# Mutations in a minibinder against a Roseobacter phosphopantetheine-binding protein

Target sequence: MNHAHPAERSSDHLVDTAVARVCASVGLAPVKSNDTSLADHGLPSLQMAHLVLTLEELIGAEFTEDELALAHWRSPARIKAMLAQRMPPAALSDPHEENDPKGF

Starting binder sequence: MSRKEEVYREALELFTKIFSAHKGNISKEELEKEFKEFFREKLGEELSEEDINKITGEFVSKALKYLKIFEKANA

Here is the predicted structure of the unmutated complex.
């Protein structure tokens, strides 16, 4: 029932899971860098749509029209940045940001 | 994981398979026929035909909408 803590399931992890799943489904190598263009990596339009829908399943919510803007979907870094804006503070507990007073 | 979440994941896999098999030459109406049968098989004991039709239309429309977004970027 209870497995990992919610803080261990940051939006970054979900993006990596979705990207890895879609790449594996078409026999592509894993994406090694967050700055890799997904189009240059070889994901055609069908697999990009699959990626978006997979990520919606993983986060349990639908993306808004603004979140579907193509600029967000060009690389894992862009997707992760977009998700960080919508995800609760647990995703911001990574050692990088101070979103909770206790994190100062 | 709920059964509906599992069925949705399976629907995504089916969409990819059907669309690839037809190389993108499949109408929305043909997709709706395929997914109506799929959702009826998976959820027909829990949902009315009206609900099956609604889920089918919503799923197919969303999947095609997202595909269209990325296809236009590649045109």
């Amino acid at each position: 029932m209870n497995h990992a803590h919610p803080a261990e399931r940051s939006s970054d992890h979900l993006v990596d899971t979705a990207v890895a799943r879609v790449c594996a489904s078409v026999g592509l190598a894993p994406v090694k860098s967050n700055d890799t263009s997904l189009a240059d990596h070889g994901l055609p339009s069908l697999q990009m749509a699959h990626l978006v829908l997979t990520l919606e399943e993983l986060i349990g919510a639908e993306f808004t029209e603004d979140e579907l803007a193509l600029a967000h979907w060009r690389s894992p870094a862009r997707i992760k940045a977009m998700l960080a804006q919508r995800m609760p503070p647990a995703a911001l507990s990574d050692p990088h940001e101070e979103n909770d007073p206790k994190g100062f | 994981m709920s059964r509906k979440e599992e069925v949705y994941r399976e629907a995504l896999e089916l969409f990819t398979k059907i669309f690839s098999a037809h190389k993108g030459n499949i109408s929305k109406e043909e997709l709706e026929k395929e997914f109506k049968e799929f959702f009826r098989e998976k959820l027909g004991e829990e949902l009315s035909e009206e609900d099956i039709n609604k889920i089918t239309g919503e799923f197919v429309s969303k999947a095609l909408k997202y595909l269209k977004i990325f296809e236009k970027a590649n045109a």

The site on the phosphopantetheine-binding protein is mostly helical. It presents nonpolar L46, M48, A49, V52, L53, L68, L70 and W73, polar S45 and H50, and acidic E56, E57 and E62. The 75-residue binder meets it with helices 1 and 3.

No binder here has been made or tested; all structures and binding effects are computed. Each variant is compared with the template, the best design so far, which changes only where stated.

## F70->D

Binder F70, in helix 3, packs against target S45, M48, A49, V52, L70 and W73 and makes a backbone hydrogen bond with S45. The predicted verdict on F70->D is strongly unfavorable. No reliable bound structure emerges, so the new contacts are unknown. A small, charged side chain probably suits this nonpolar pocket poorly.

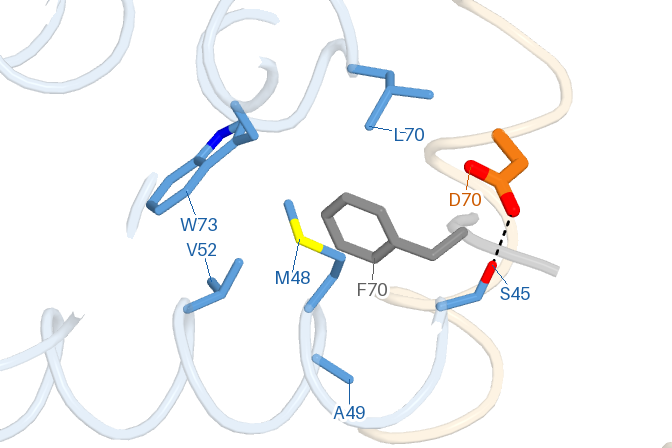
F70->D beside target S45, M48, V52 and W73, with the old side chain gray, the new one orange and target residues blue. Only one of the repeated predictions is pictured each time, with dashes for its possible hydrogen bonds; some don't hold up in repeat predictions, and the text doesn't count them.

## K62->F

Binder K62, in helix 3, rests on target L53 and forms salt bridges with E56 and E62. If K62->F is applied, predicted binding falls sharply. The binder cannot be placed with confidence, but a likely cause is that phenylalanine cannot pair with the glutamates.

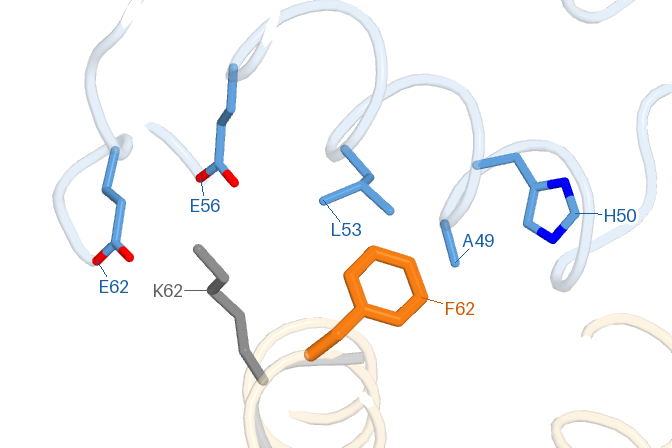
K62->F near target L53, E56 and E62.

## L12->K + T16->D

In helix 1, binder L12 touches target L53, while T16 touches target L46 and hydrogen-bonds to H50. These mutations loosen the modelled grip. K12 keeps L53 and gains a salt bridge to E57; D16 lies against L46 and H50 without the hydrogen bond. Placing charges against leucines may cost more than the bridge returns, though neither mutation is tested alone.

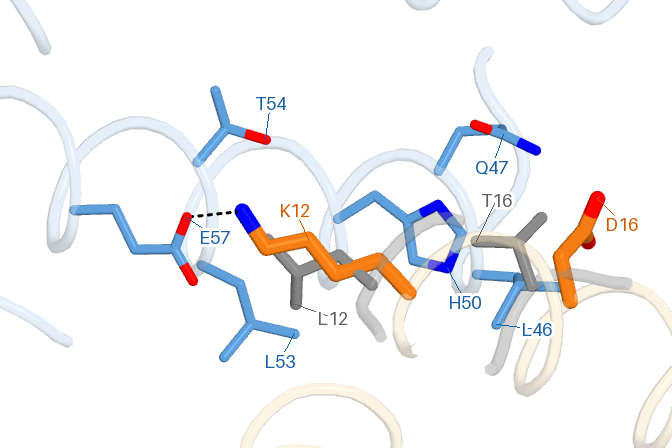
L12->K + T16->D with target L46, H50, L53 and E57.

## F19->L

Binder F19, in helix 1, packs against target L46. The F19->L variant is predicted to engage the target more strongly and becomes the template. L19 touches the same residue, so the contacts do not explain the gain; a non-aromatic side chain may simply fit more easily.

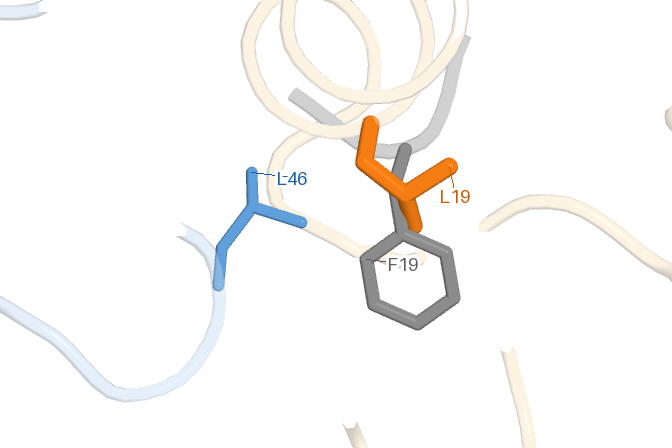
F19->L beside target L46.

## T16->L + I69->Y

Binder T16 lies against target L46 and H50, and I69, in helix 3, against target L68 and L70. With both replaced, predicted binding worsens. L16 keeps L46 but trades H50 for V26 and Q47. Y69 touches L68 and hydrogen-bonds to its backbone, but loses L70. Either larger side chain could be a poorer fit.

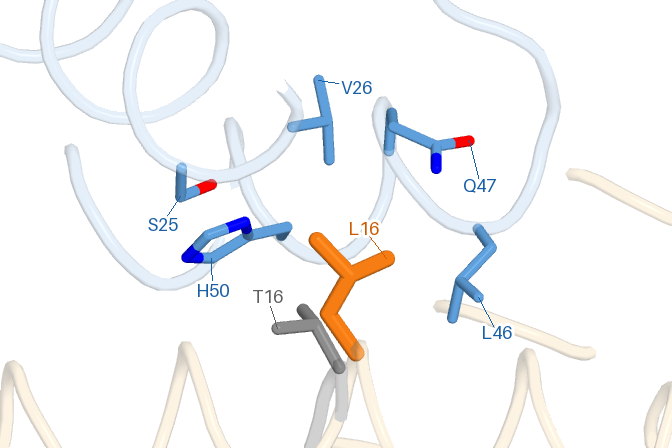
T16->L among target V26, L46, Q47 and H50.

## Y8->E

Binder Y8, in helix 1, packs against target E57. For Y8->E, the computed verdict is unfavorable. The packing disappears and E8 sits near the like charge of E57. Lost surface and repulsion probably both contribute, even though binder E5 is no longer close to E57.

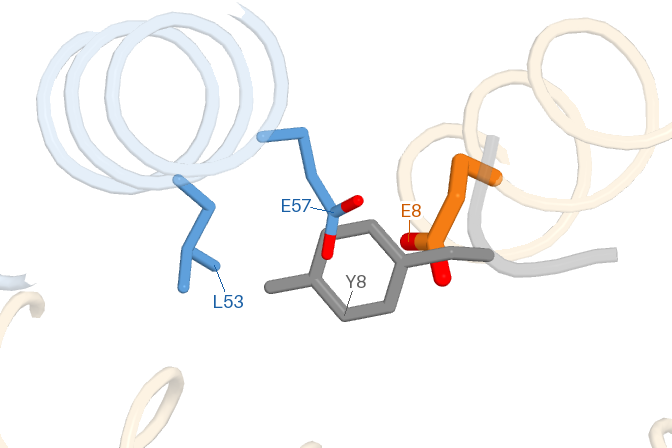
Y8->E near target L53 and E57.

## K62->L

Binder K62 bridges to target E56 and E62 while touching L53. With K62->L, binding is expected to go down. L62 retains L53 but forms no salt bridges, and binder I69 loses target L68. Together with the phenylalanine result, this suggests that the charge matters more than the nonpolar contact.

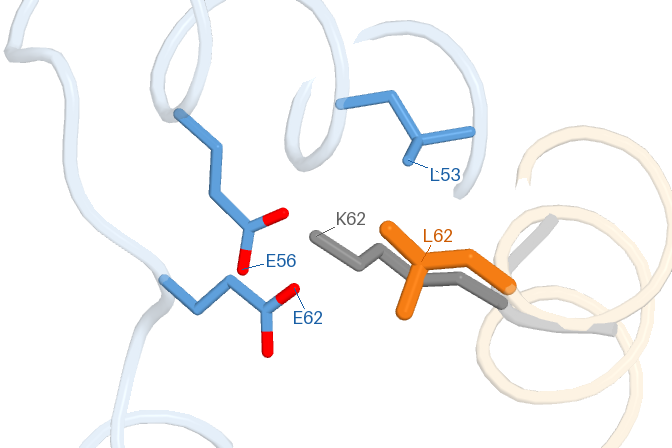
K62->L with target L53, E56 and E62.

## A63->V + L67->F

In helix 3, binder A63 only grazes target L53, and L67 packs against target S45 and L46. The two mutations weaken the predicted hold. V63 now packs against L53, and F67 keeps the leucine's partners. Crowding at either position is possible, but the contacts show no clear cause.

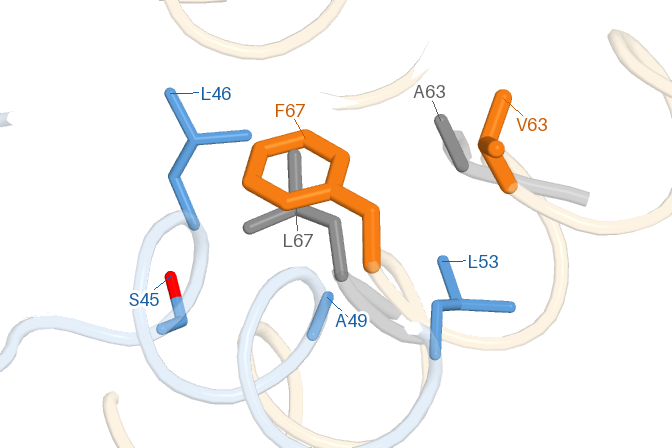
A63->V + L67->F against target S45, L46, A49 and L53.

## I69->V + N74->E

Binder I69 contacts target L68 and L70, and N74, late in helix 3, hydrogen-bonds to target S45. This variant is predicted to bind about as strongly as the template and is not retained. V69 largely withdraws from both leucines, while E74 keeps the hydrogen bond and adds packing on S45. The effects may be small or may cancel.

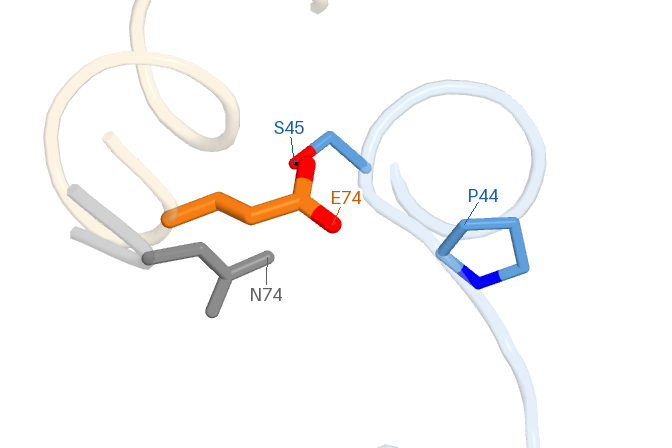
N74->E beside target P44 and S45.

## L12->I

In the template, binder L12 packs against target H50, L53 and T54. With L12->I, predicted binding improves, and the mutation is carried forward. I12 keeps H50 and L53 but leaves T54. Binder T16 switches from packing on H50 to hydrogen-bonding with it, and binder E5 is no longer near target E57. The benefit may come from these neighboring adjustments as well as isoleucine's shape.

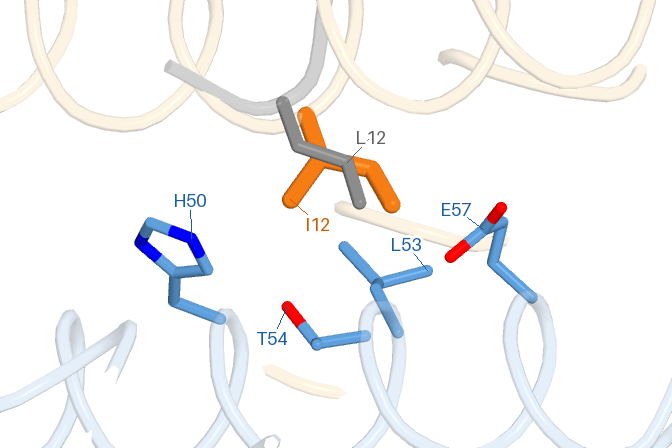
L12->I among target H50, L53, T54 and E57.

## L67->A

Binder L67 covers target S45 and L46. The modelled verdict on L67->A is strongly unfavorable. A67 scarcely reaches target L46 and A49. Binder I69 also loses target L70, and binder F70 loses its backbone hydrogen bond with S45. Leucine therefore seems both to fill space and to help seat this part of helix 3.

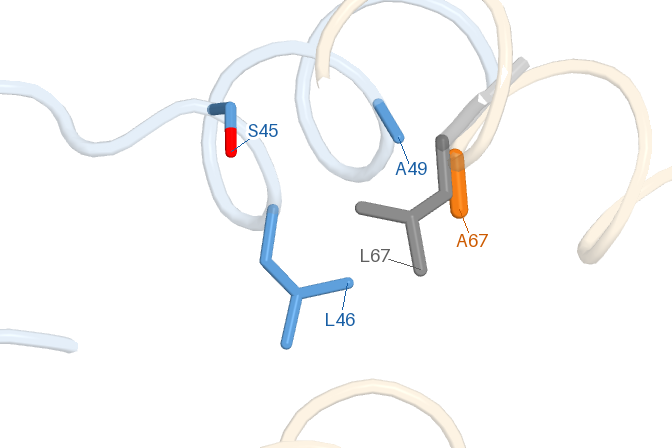
L67->A near target S45, L46 and A49.

## M1->K

Binder M1, in the N-terminal loop, has no lasting contact with the target. If M1->K is applied, predicted binding stays about flat, and the template stands. K1 also finds no steady partner, which probably explains the neutral result, although binder E5 again lies near target E57.

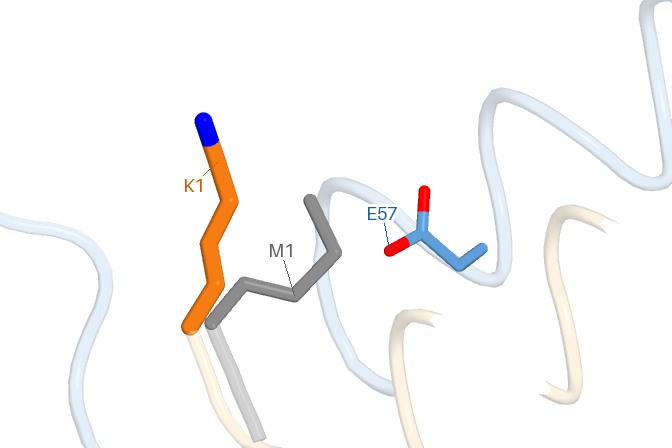
M1->K, shown with target E57.

## E5->Q + T16->V

Binder E5, in helix 1, only brushes target E57, while T16 touches target L46 and hydrogen-bonds to H50. These mutations tighten the predicted grip, and both enter the template. Q5 hydrogen-bonds to the backbone of E57, and V16 packs against L46 and H50. Binder R9 gains packing on E57, while I12 loses target H50 and K62 loses target L53. Removing a negative charge near E57 could help, as could replacing threonine with a nonpolar residue of similar shape; their contributions cannot be separated.

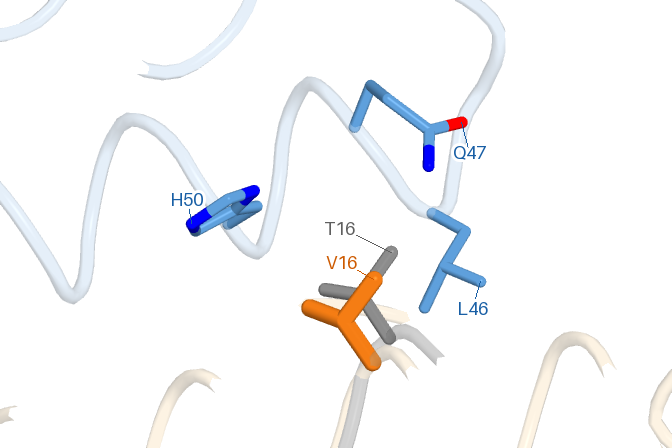
T16->V with target L46, Q47 and H50.

## R9->Y + F70->W

Binder R9, in helix 1, packs against and salt-bridges to target E57, close to the like-charged target R21. Binder F70 fills the pocket lined by target M48, A49, V52, L70 and W73. The variant is predicted to engage less strongly than the template. Y9 packs against R21, E57 and L58 but cannot form the bridge. W70 keeps most partners but loses A49, and binder E71 loses a backbone hydrogen bond with target S45. The missing bridge, the larger ring or both may be responsible.

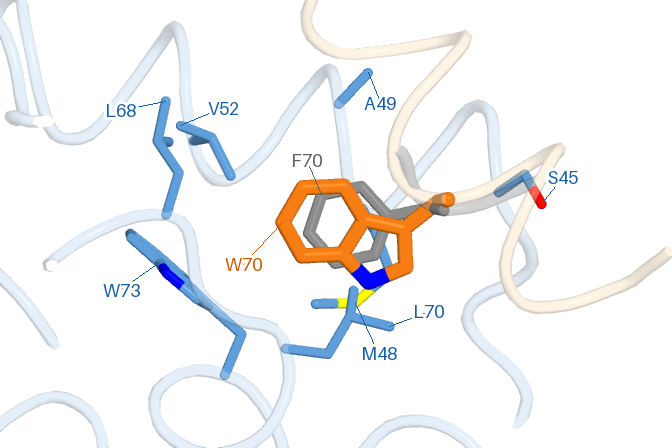
F70->W among target S45, M48, A49, V52, L70 and W73.

## L19->M

Binder L19 rests on target L46. With L19->M, predicted binding holds roughly steady, and leucine stays. M19 makes the same contact, apparently serving as an equivalent nonpolar partner. Elsewhere, binder K62 regains target L53 and R9 stops packing on target E57.

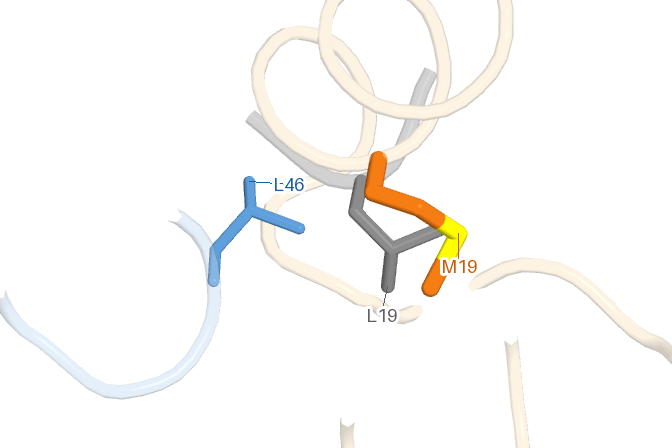
L19->M beside target L46.

## L19->I

Binder L19, whose partner is target L46, is changed to its isomer. The computed verdict is neutral, leaving the template unchanged. I19 still touches L46, although binder R9 loses its salt bridge to target E57. Position 19 appears to accept differently shaped aliphatic side chains.

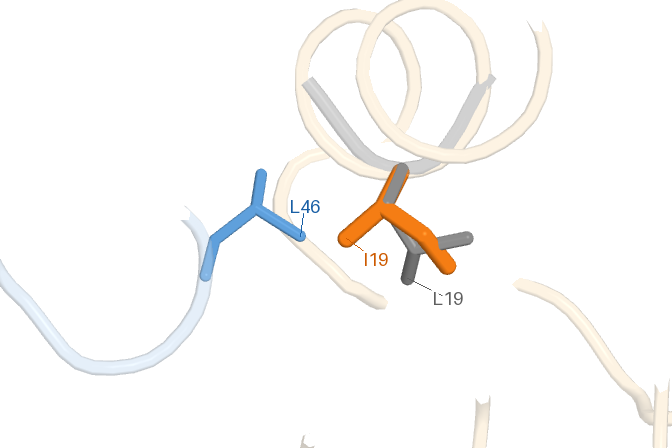
L19->I beside target L46.

## F15->Y + Y66->W

Binder F15, in helix 1, touches target L46. Binder Y66, in helix 3, packs against target A49, V52, L53, E56 and L68 and hydrogen-bonds to E56. Mutating both greatly loosens the modelled grip. Y15 adds L53; W66 keeps the hydrogen bond but trades packing on E56 for target F63. Binder R9 loses its bridge to target E57. These shifts hardly explain so large a drop, though a buried hydroxyl or an oversized ring might.

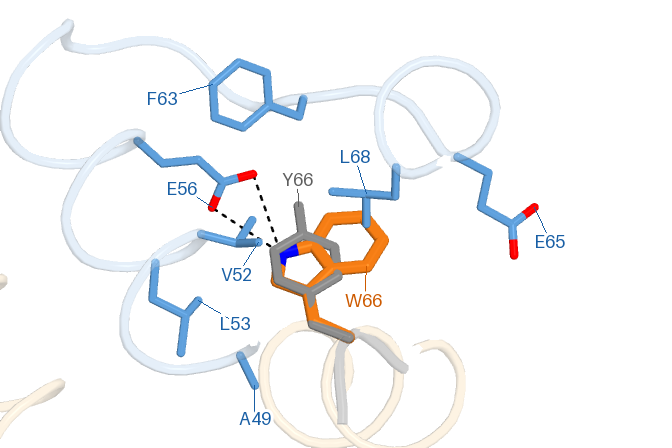
Y66->W among target A49, V52, L53, E56, F63 and L68.

## A63->V + L67->F

This pair returns on the updated template, where binder A63 skims target L53 and L67 contacts target S45 and L46. The variant is again predicted to bind less strongly. V63 packs against L53, as do binder F15 and K62, and F67 keeps S45 and L46. Binder R9, however, loses both its packing and its salt bridge with target E57. The added bulk may shift how the helices sit.

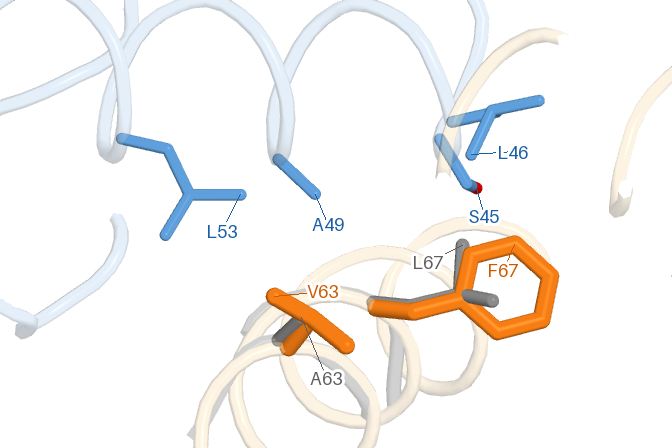
A63->V + L67->F with target S45, L46, A49 and L53.

## The best design

Final binder sequence: MSRKQEVYREAIELFVKILSAHKGNISKEELEKEFKEFFREKLGEELSEEDINKITGEFVSKALKYLKIFEKANA

The best design carries E5->Q + L12->I + T16->V + F19->L, all in helix 1. It is predicted to bind far better than the starting binder, and its interface is modelled with confidence.

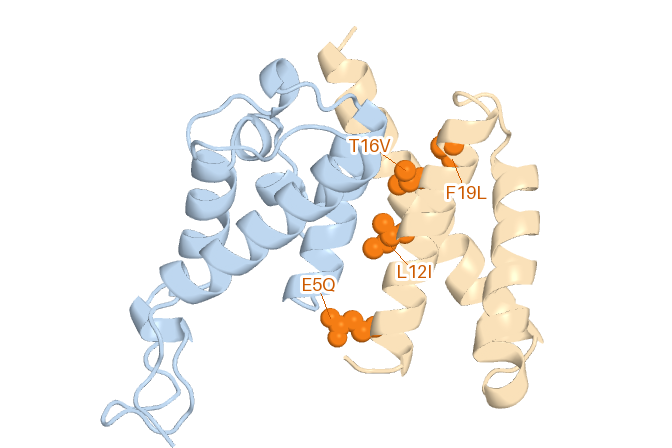
The final complex, with the target pale blue, the binder pale orange and the mutated side chains as orange spheres.

## What the target wants

The predictions favor keeping the core contacts of binder helix 3: F70 in the nonpolar pocket around target M48, V52 and W73, L67 over target S45 and L46, and a positive K62 facing target E56 and E62. Binder Y66 and F15 also appear worth keeping, although they are only mutated together.

Along binder helix 1, the predictions favor medium-sized aliphatic residues against target L46, H50 and L53: isoleucine at 12, leucine, isoleucine or methionine at 19, and possibly valine at 16. Around target E57, the best design offers a neutral Q5, an aromatic Y8 and a positive R9.

Mutations to avoid, on these predictions, put charge against the nonpolar surface, bring an acid close to target E57, remove the charge at binder position 62 or cut position 67 down to alanine. Extra bulk also merits caution, since every variant that introduces or enlarges an aromatic ring is predicted to bind less well, though most carry a second mutation.